# Side-chain choices in a minibinder for Spherulation-specific family 4

How do you cover a patch of small hydrophobic side chains when charged ones lie all around it? That is the problem posed by this site on Spherulation-specific family 4, where a mostly helical surface mixes alanine, valine and leucine with arginines and acidic residues. The binder is a 77-residue minibinder that faces it with two helices. All structures and binding effects described here come from computation, and none has been measured in a laboratory.

Target sequence: MTGTATATRLLVPLYVHPAVDPAAWQAVAAAGPGTVRAVVLNVADGPGPALEPAFAEASARLAEAGVEVLGYVDTGYGSRPHAQVVAEILNHRDWYGTTGVYFDQAATHPDAVPHYRRLAVAARAAGCATVVLGHGDHPEPAYAEPELSDLLVTFEGTWKSYQDLVLPLWTGHHPAERFCHLVYEVPADRAEATGALIASRRAGVGCAVPGSGANPWDRLPYGLSPTTGPTAQPSAHPTAHLSAHPSAKGRPATPSPSPPTDPECPL

Starting binder: MTKEEEKEEKRELMREIVRRDVAIVQARRITYKIMRELDPDSPEDKKIRKKAEKILDVLQKLFDEVSKIYDENFKNE

Modelled complex:
Amino acid sequence: MTGTATATRLLVPLYVHPAVDPAAWQAVAAAGPGTVRAVVLNVADGPGPALEPAFAEASARLAEAGVEVLGYVDTGYGSRPHAQVVAEILNHRDWYGTTGVYFDQAATHPDAVPHYRRLAVAARAAGCATVVLGHGDHPEPAYAEPELSDLLVTFEGTWKSYQDLVLPLWTGHHPAERFCHLVYEVPADRAEATGALIASRRAGVGCAVPGSGANPWDRLPYGLSPTTGPTAQPSAHPTAHLSAHPSAKGRPATPSPSPPTDPECPL
Amino acid sequence: MTKEEEKEEKRELMREIVRRDVAIVQARRITYKIMRELDPDSPEDKKIRKKAEKILDVLQKLFDEVSKIYDENFKNE
Repeated sequence: MTGTATATRLLVPLYVHPAVDPAAWQAVAAAGPGTVRAVVLNVADGPGPALEPAFAEASARLAEAGVEVLGYVDTGYGSRPHAQVVAEILNHRDWYGTTGVYFDQAATHPDAVPHYRRLAVAARAAGCATVVLGHGDHPEPAYAEPELSDLLVTFEGTWKSYQDLVLPLWTGHHPAERFCHLVYEVPADRAEATGALIASRRAGVGCAVPGSGANPWDRLPYGLSPTTGPTAQPSAHPTAHLSAHPSAKGRPATPSPSPPTDPECPL
Repeated sequence: MTKEEEKEEKRELMREIVRRDVAIVQARRITYKIMRELDPDSPEDKKIRKKAEKILDVLQKLFDEVSKIYDENFKNE
């Protein structure tokens, strides 16, 4: 890291239980806020039905290290009921001390802009200082209004698909720190080049992970494993050609017809 | 009042309407917490549950009205 203020920082979807991989949580905290822009906390495709003490303790340790913790909330491309989304923001805040929200599966079309404006205002009223829109693709430019978002995730996908990314001209009207690229299935011999590619595409935030399969985010980004080192990561037998989307399926969410025990929102 | 002041007033009204969403959702969360603590086999607790269900119905109607106001006046902002 050499830049004066433009060094790319990591957004870390940390989708592994702290009791299963305590070393990963410790490594992220040790890296600190100069390296880690934020962690995305995802207990159970959201905050889950009740406070889980292991996640609360792990989130508190990140906060003590100065690392921002964002609560993951799916929006189903705008199809999830507004009150349910707001209830999940509040559960993250109350149970885990989150100071921001990561809205997953954010819509990209102009018709949904008012929906996300309403969500962003509600999130800030609920105490979120940071609103991240997880589009996974380039949305309409209006989504970059400061009221709607602090960070837009404009790519989420495999290393192979990342090679073909083309930036819309409008992204040049905003600082690089407004954009985030999340790249998974990155081969170890491509890790450094992928980091450079993210920066060259004017994403001031992002990550490159080796992870694959249904949950590529159970693996740390390259550069965050001090006990194993990024250059020591992959064996000669990686299974890098894997299936589907990260995060619990990566498909458009269907609104939950009713959370079985969701205490806050049957809507 | 200038046109710019009128636009900022409307945006602040929109923010106030959206802030009511948070208050309504908080009230529903509290009501559900109370309901989870009730004994489903207690006749007294069954009466409390019915009152809580009426509260949820009122909160839902209020939420629907806030949503209508937002949609009718601010959806294209």

At the outset, binder V18, V22 and V25 on helix 1 cover a nonpolar stretch of the target that includes A83, V86, A87, L90, V121, A122 and A125. Binder D21, S67 and Y70 gather around target R118. Each variant is compared with the parent, meaning the best design up to that point.

## R29Y

With R29Y, predicted affinity falls sharply. On helix 1, the binder's arginine lies against target L90, hydrogen-bonds to N91 and forms a salt bridge with D94, despite the like charge of nearby R93. Tyrosine only grazes target N91, D94 and W95. Binder M14 picks up target V121, but binder V22 and V25 both lose L90. That wider disturbance suggests the rigid ring fits poorly where a flexible chain could settle.

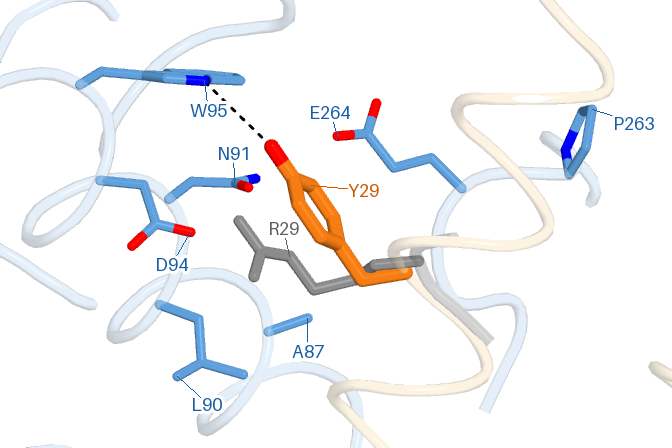
R29Y near target L90, N91, D94 and W95, with the old side chain gray, the new one orange and target residues blue. Here and below, any dashes link polar atoms that lie close in one sampled model; the text counts only contacts that most of the models share.

## S67V

The modelled interaction gets much weaker with S67V. The serine on helix 2 hydrogen-bonds to target R118. Valine still touches that arginine but has no oxygen to accept the bond, and binder Y70 also loses its hydrogen bond to the backbone of target P114. A nonpolar contact appears to be a poor exchange for a hydroxyl here.

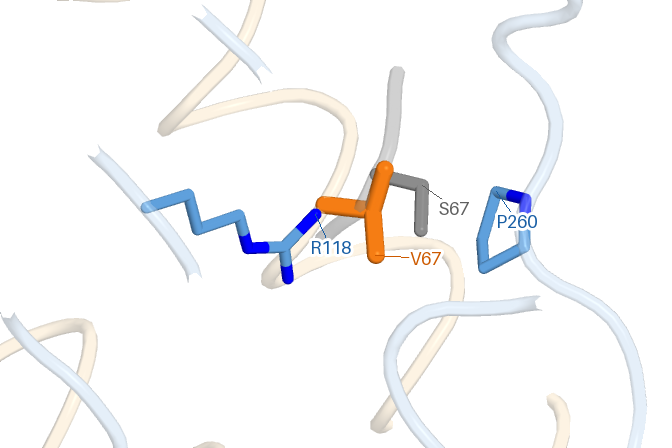
S67V with target R118 and P260.

## V25K

V25K underperforms badly in silico. The parent's valine sits in the middle of the helix 1 face, nestled among target A83, V86, A87 and L90. The variant yields no reliable binding arrangement, so its contacts cannot be read. Most likely, burying a long, charged side chain in this nonpolar patch costs too much.

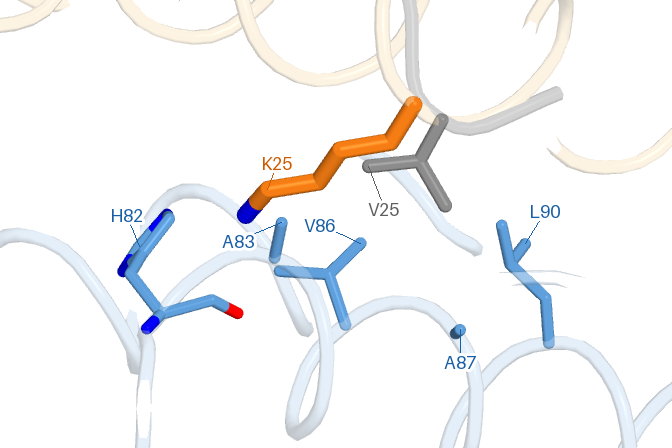
V25K laid onto the parent's pose, with target A83, V86, A87 and L90.

## V22P

V22P comes out far behind in the prediction. Binder V22 rests against target L90, A122 and A125, and with proline there the model cannot place the binder with confidence. Proline lacks the amide hydrogen needed for helical hydrogen bonding, so it plausibly distorts helix 1 just where it meets the target.

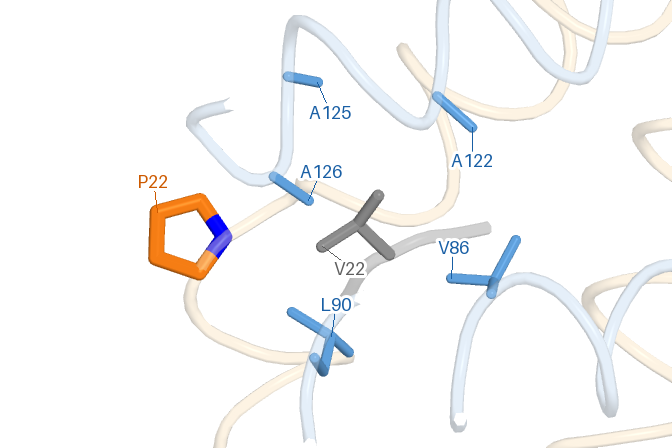
V22P superimposed on the parent's pose, with target L90, A122, A125 and A126.

## K75I

K75I leaves predicted affinity essentially unchanged. The lysine, in the binder's C-terminal loop, only brushes target P114, whereas isoleucine packs against the proline ring. Meanwhile, the backbone of binder E77 loses its hydrogen bond to target R117. The gain and loss may cancel, and the parent is retained.

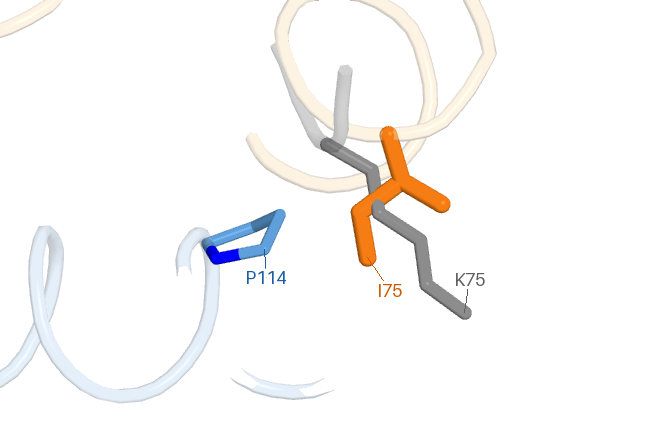
K75I beside target P114.

## R11T

The modelled interface deteriorates with R11T. This arginine, early in helix 1, forms a salt bridge with target E147 while sitting near the positive R117. The short, neutral threonine hardly reaches E147, and binder D21 loses its hydrogen bond to target H82. In this parent, the attraction to E147 seems worth more than relief from the like charge.

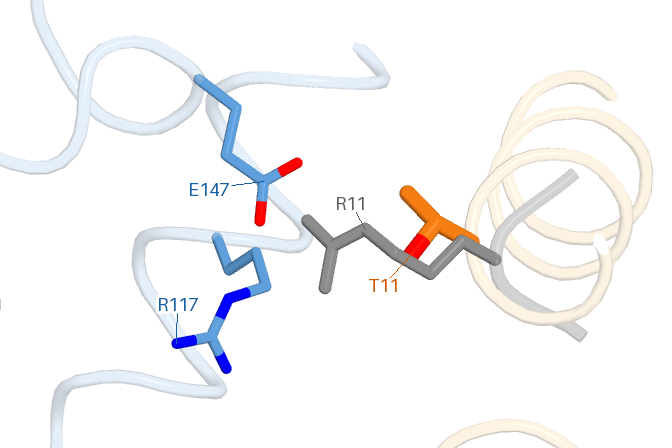
R11T with target R117 and E147.

## Q26R

Q26R runs about level with the parent in the prediction. The helix 1 glutamine makes only glancing contact with target L90 and R93. Arginine lies against L90, presumably through its hydrocarbon stem, but adds no salt bridge. The extra contact brings no clear benefit, so Q26 stays.

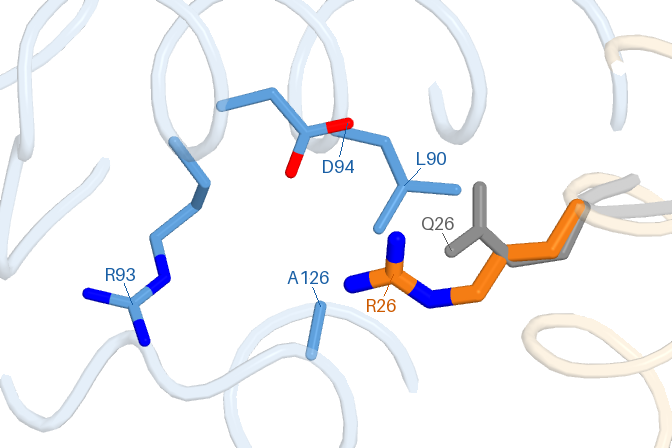
Q26R near target L90, R93, D94 and A126.

## V18L

Predicted affinity drops steeply with V18L. The helix 1 valine touches target R118, V121 and A122, while leucine keeps R118 and V121 but loses A122. A larger side chain making less contact suggests crowding: leucine may prevent the helices from approaching closely.

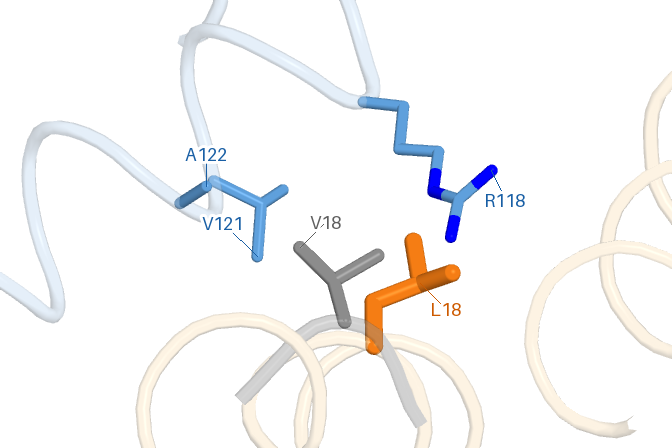
V18L facing target R118, V121 and A122.

## S67T+K75L

S67T+K75L outperforms the parent in silico. On helix 2, threonine preserves the serine's hydrogen bond to target R118 and adds a methyl group. In the loop, leucine packs against target P114, which lysine scarcely reached. Binder D21 gives up its hydrogen bond to target H82.

Neither substitution is tested alone, so the credit cannot be divided. Still, threonine is nearly the same shape as valine, and the contrast with S67V supports a need for the hydroxyl. Both substitutions are carried forward.

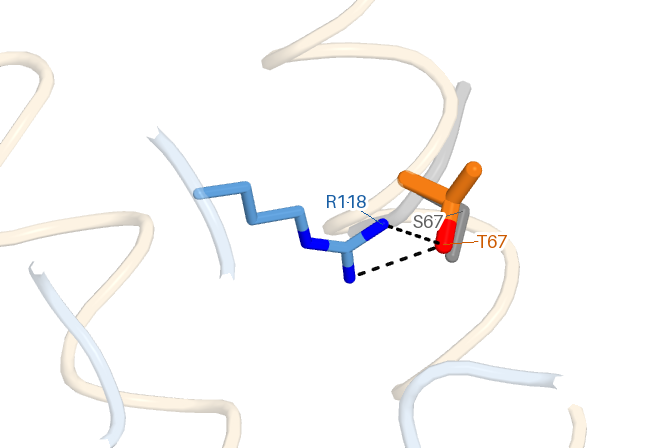
The S67T substitution of this pair, beside target R118.

## E53Y

The modelled interaction is about as strong with E53Y as without it. The helix 2 glutamate has no consistent target contact, and tyrosine merely skims D262, P263 and E264 in the target's C-terminal tail. The ring apparently finds little to rest on, and the substitution is dropped.

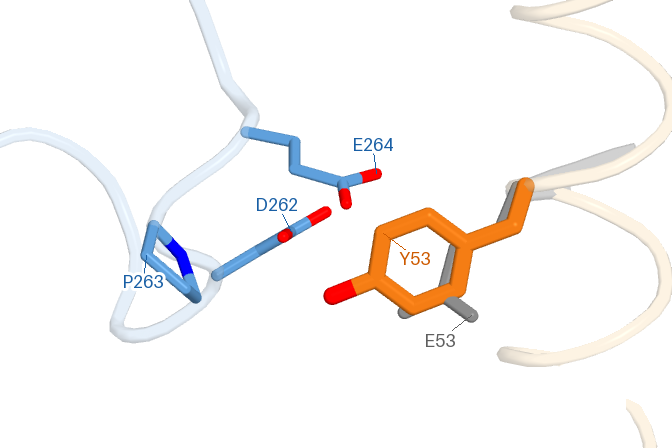
E53Y near target D262, P263 and E264.

## L59M

L59M underperforms the parent by a wide margin in silico. Neither leucine nor methionine at this helix 2 position keeps contact with the target, and binder D21 even regains its hydrogen bond to target H82. The contacts do not explain the result. Altered packing between the binder's own helices is one possibility.

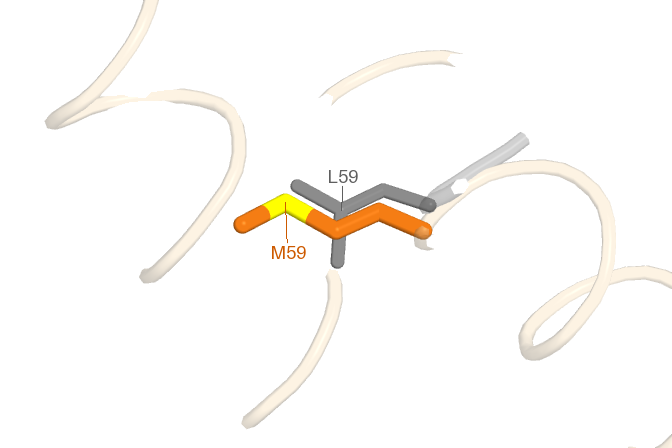
L59M, with no target residue close enough to be drawn.

## V22I

With V22I, the modelled interface deteriorates severely. In the current parent, binder V22 spans target L90, A122, A125 and A126. Isoleucine keeps the alanines but loses L90, thereby failing to link the two target helices. It is only one methylene larger, so the space seems closely matched to valine.

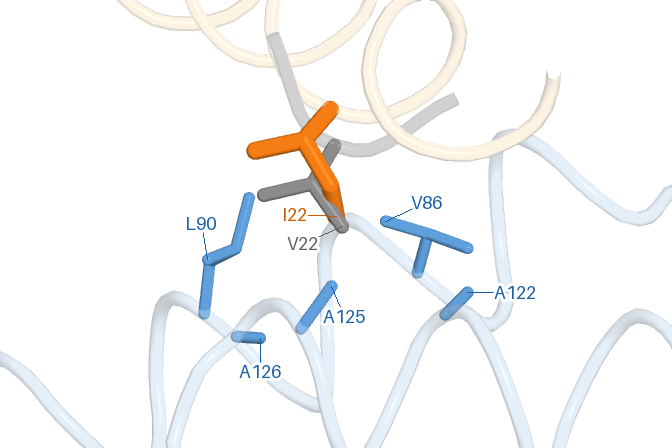
V22I among target L90, A122, A125 and A126.

## R28M

Predicted affinity rises with R28M. In this parent, the helix 1 arginine makes only light contact with P266 and L267 at the end of the target's tail. Methionine packs against L267. Binder Y32 now does so too, and binder R36 gains a hydrogen bond to that residue's backbone. An uncharged, flexible side chain probably gives the terminal leucine a better resting place. This variant becomes the parent.

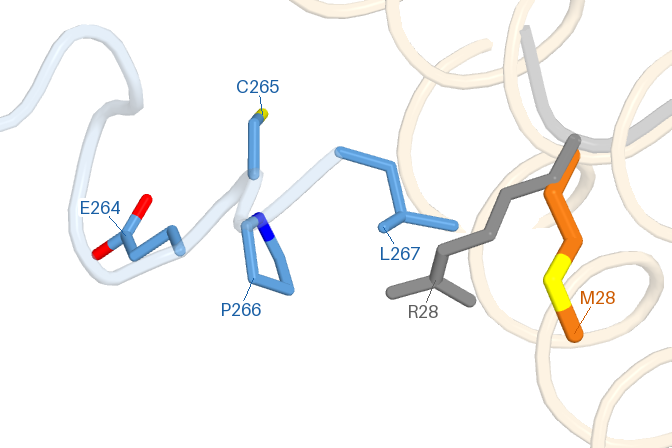
R28M beside target E264, C265, P266 and L267.

## V18G

V18G comes out ahead in the prediction. Glycine surrenders the valine's packing against target R118, V121 and A122, leaving only faint contact with V121, A122 and A125. Binder F63 now packs against target R118, while binder R15 loses both its contact with target V121 and its salt bridge to E147.

Glycine usually destabilizes a helix, but here removing the side chain may let the surfaces settle into a better fit. That reading agrees with V18L, which adds bulk at the same spot. V18G is carried forward.

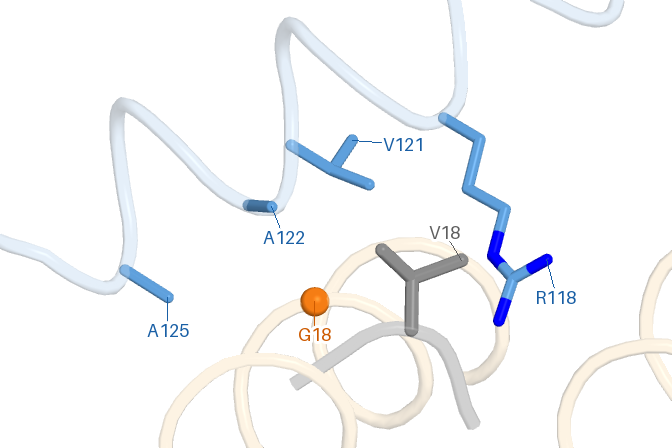
V18G facing target R118, V121, A122 and A125.

## R29L

R29L makes no appreciable difference to the modelled interaction. Leucine keeps the arginine's packing against target A87 and L90. It loses the hydrogen bond to N91 and the salt bridge to D94, but also removes the like charge near R93. Although the parents differ, comparison with R29Y suggests that preserving the packing around L90 matters more than the salt bridge. The parent keeps R29.

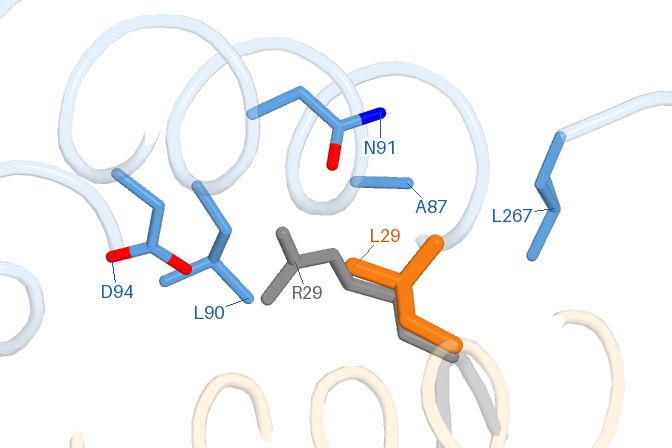
R29L with target A87, L90, N91 and D94.

## The resulting design

The best design carries V18G+R28M+S67T+K75L. It comes out far ahead of the starting binder in the prediction, and its interface is modelled with confidence.

Final binder: MTKEEEKEEKRELMREIGRRDVAIVQAMRITYKIMRELDPDSPEDKKIRKKAEKILDVLQKLFDEVTKIYDENFLNE

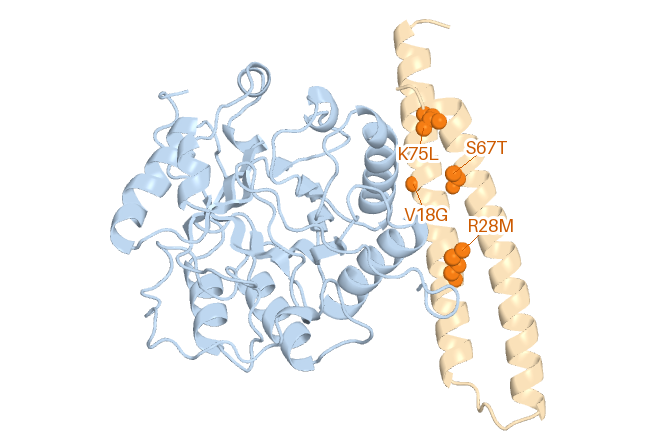
The whole final complex, with the target pale blue, the binder pale orange and side chains that differ from the start as orange spheres.

## What this target wants from a binder

The predictions favor a compact nonpolar center. Binder V22 and V25 cover target L90 and the surrounding small side chains, with M14 against V121. Position 18 does best with glycine among the residues tried, while position 29 accepts arginine or leucine, both of which lie against L90.

Around target R118, the models favor a hydroxyl at binder position 67, accompanied by the D21 salt bridge and aromatic packing from F63 and Y70. At the edges, binder M28 and Y32 hold the target's terminal L267. Binder L75 covers target P114, though its individual benefit is unproven. Binder R11 is preferred over threonine in the starting design, but its salt bridge to target E147 is not a feature of the final interface.

The predictions argue against extra bulk at binder positions 18 and 22, proline at 22, lysine at 25, tyrosine at 29 and loss of the hydroxyl at 67. They also favor leaving L59 alone, even though it makes no lasting contact with the target.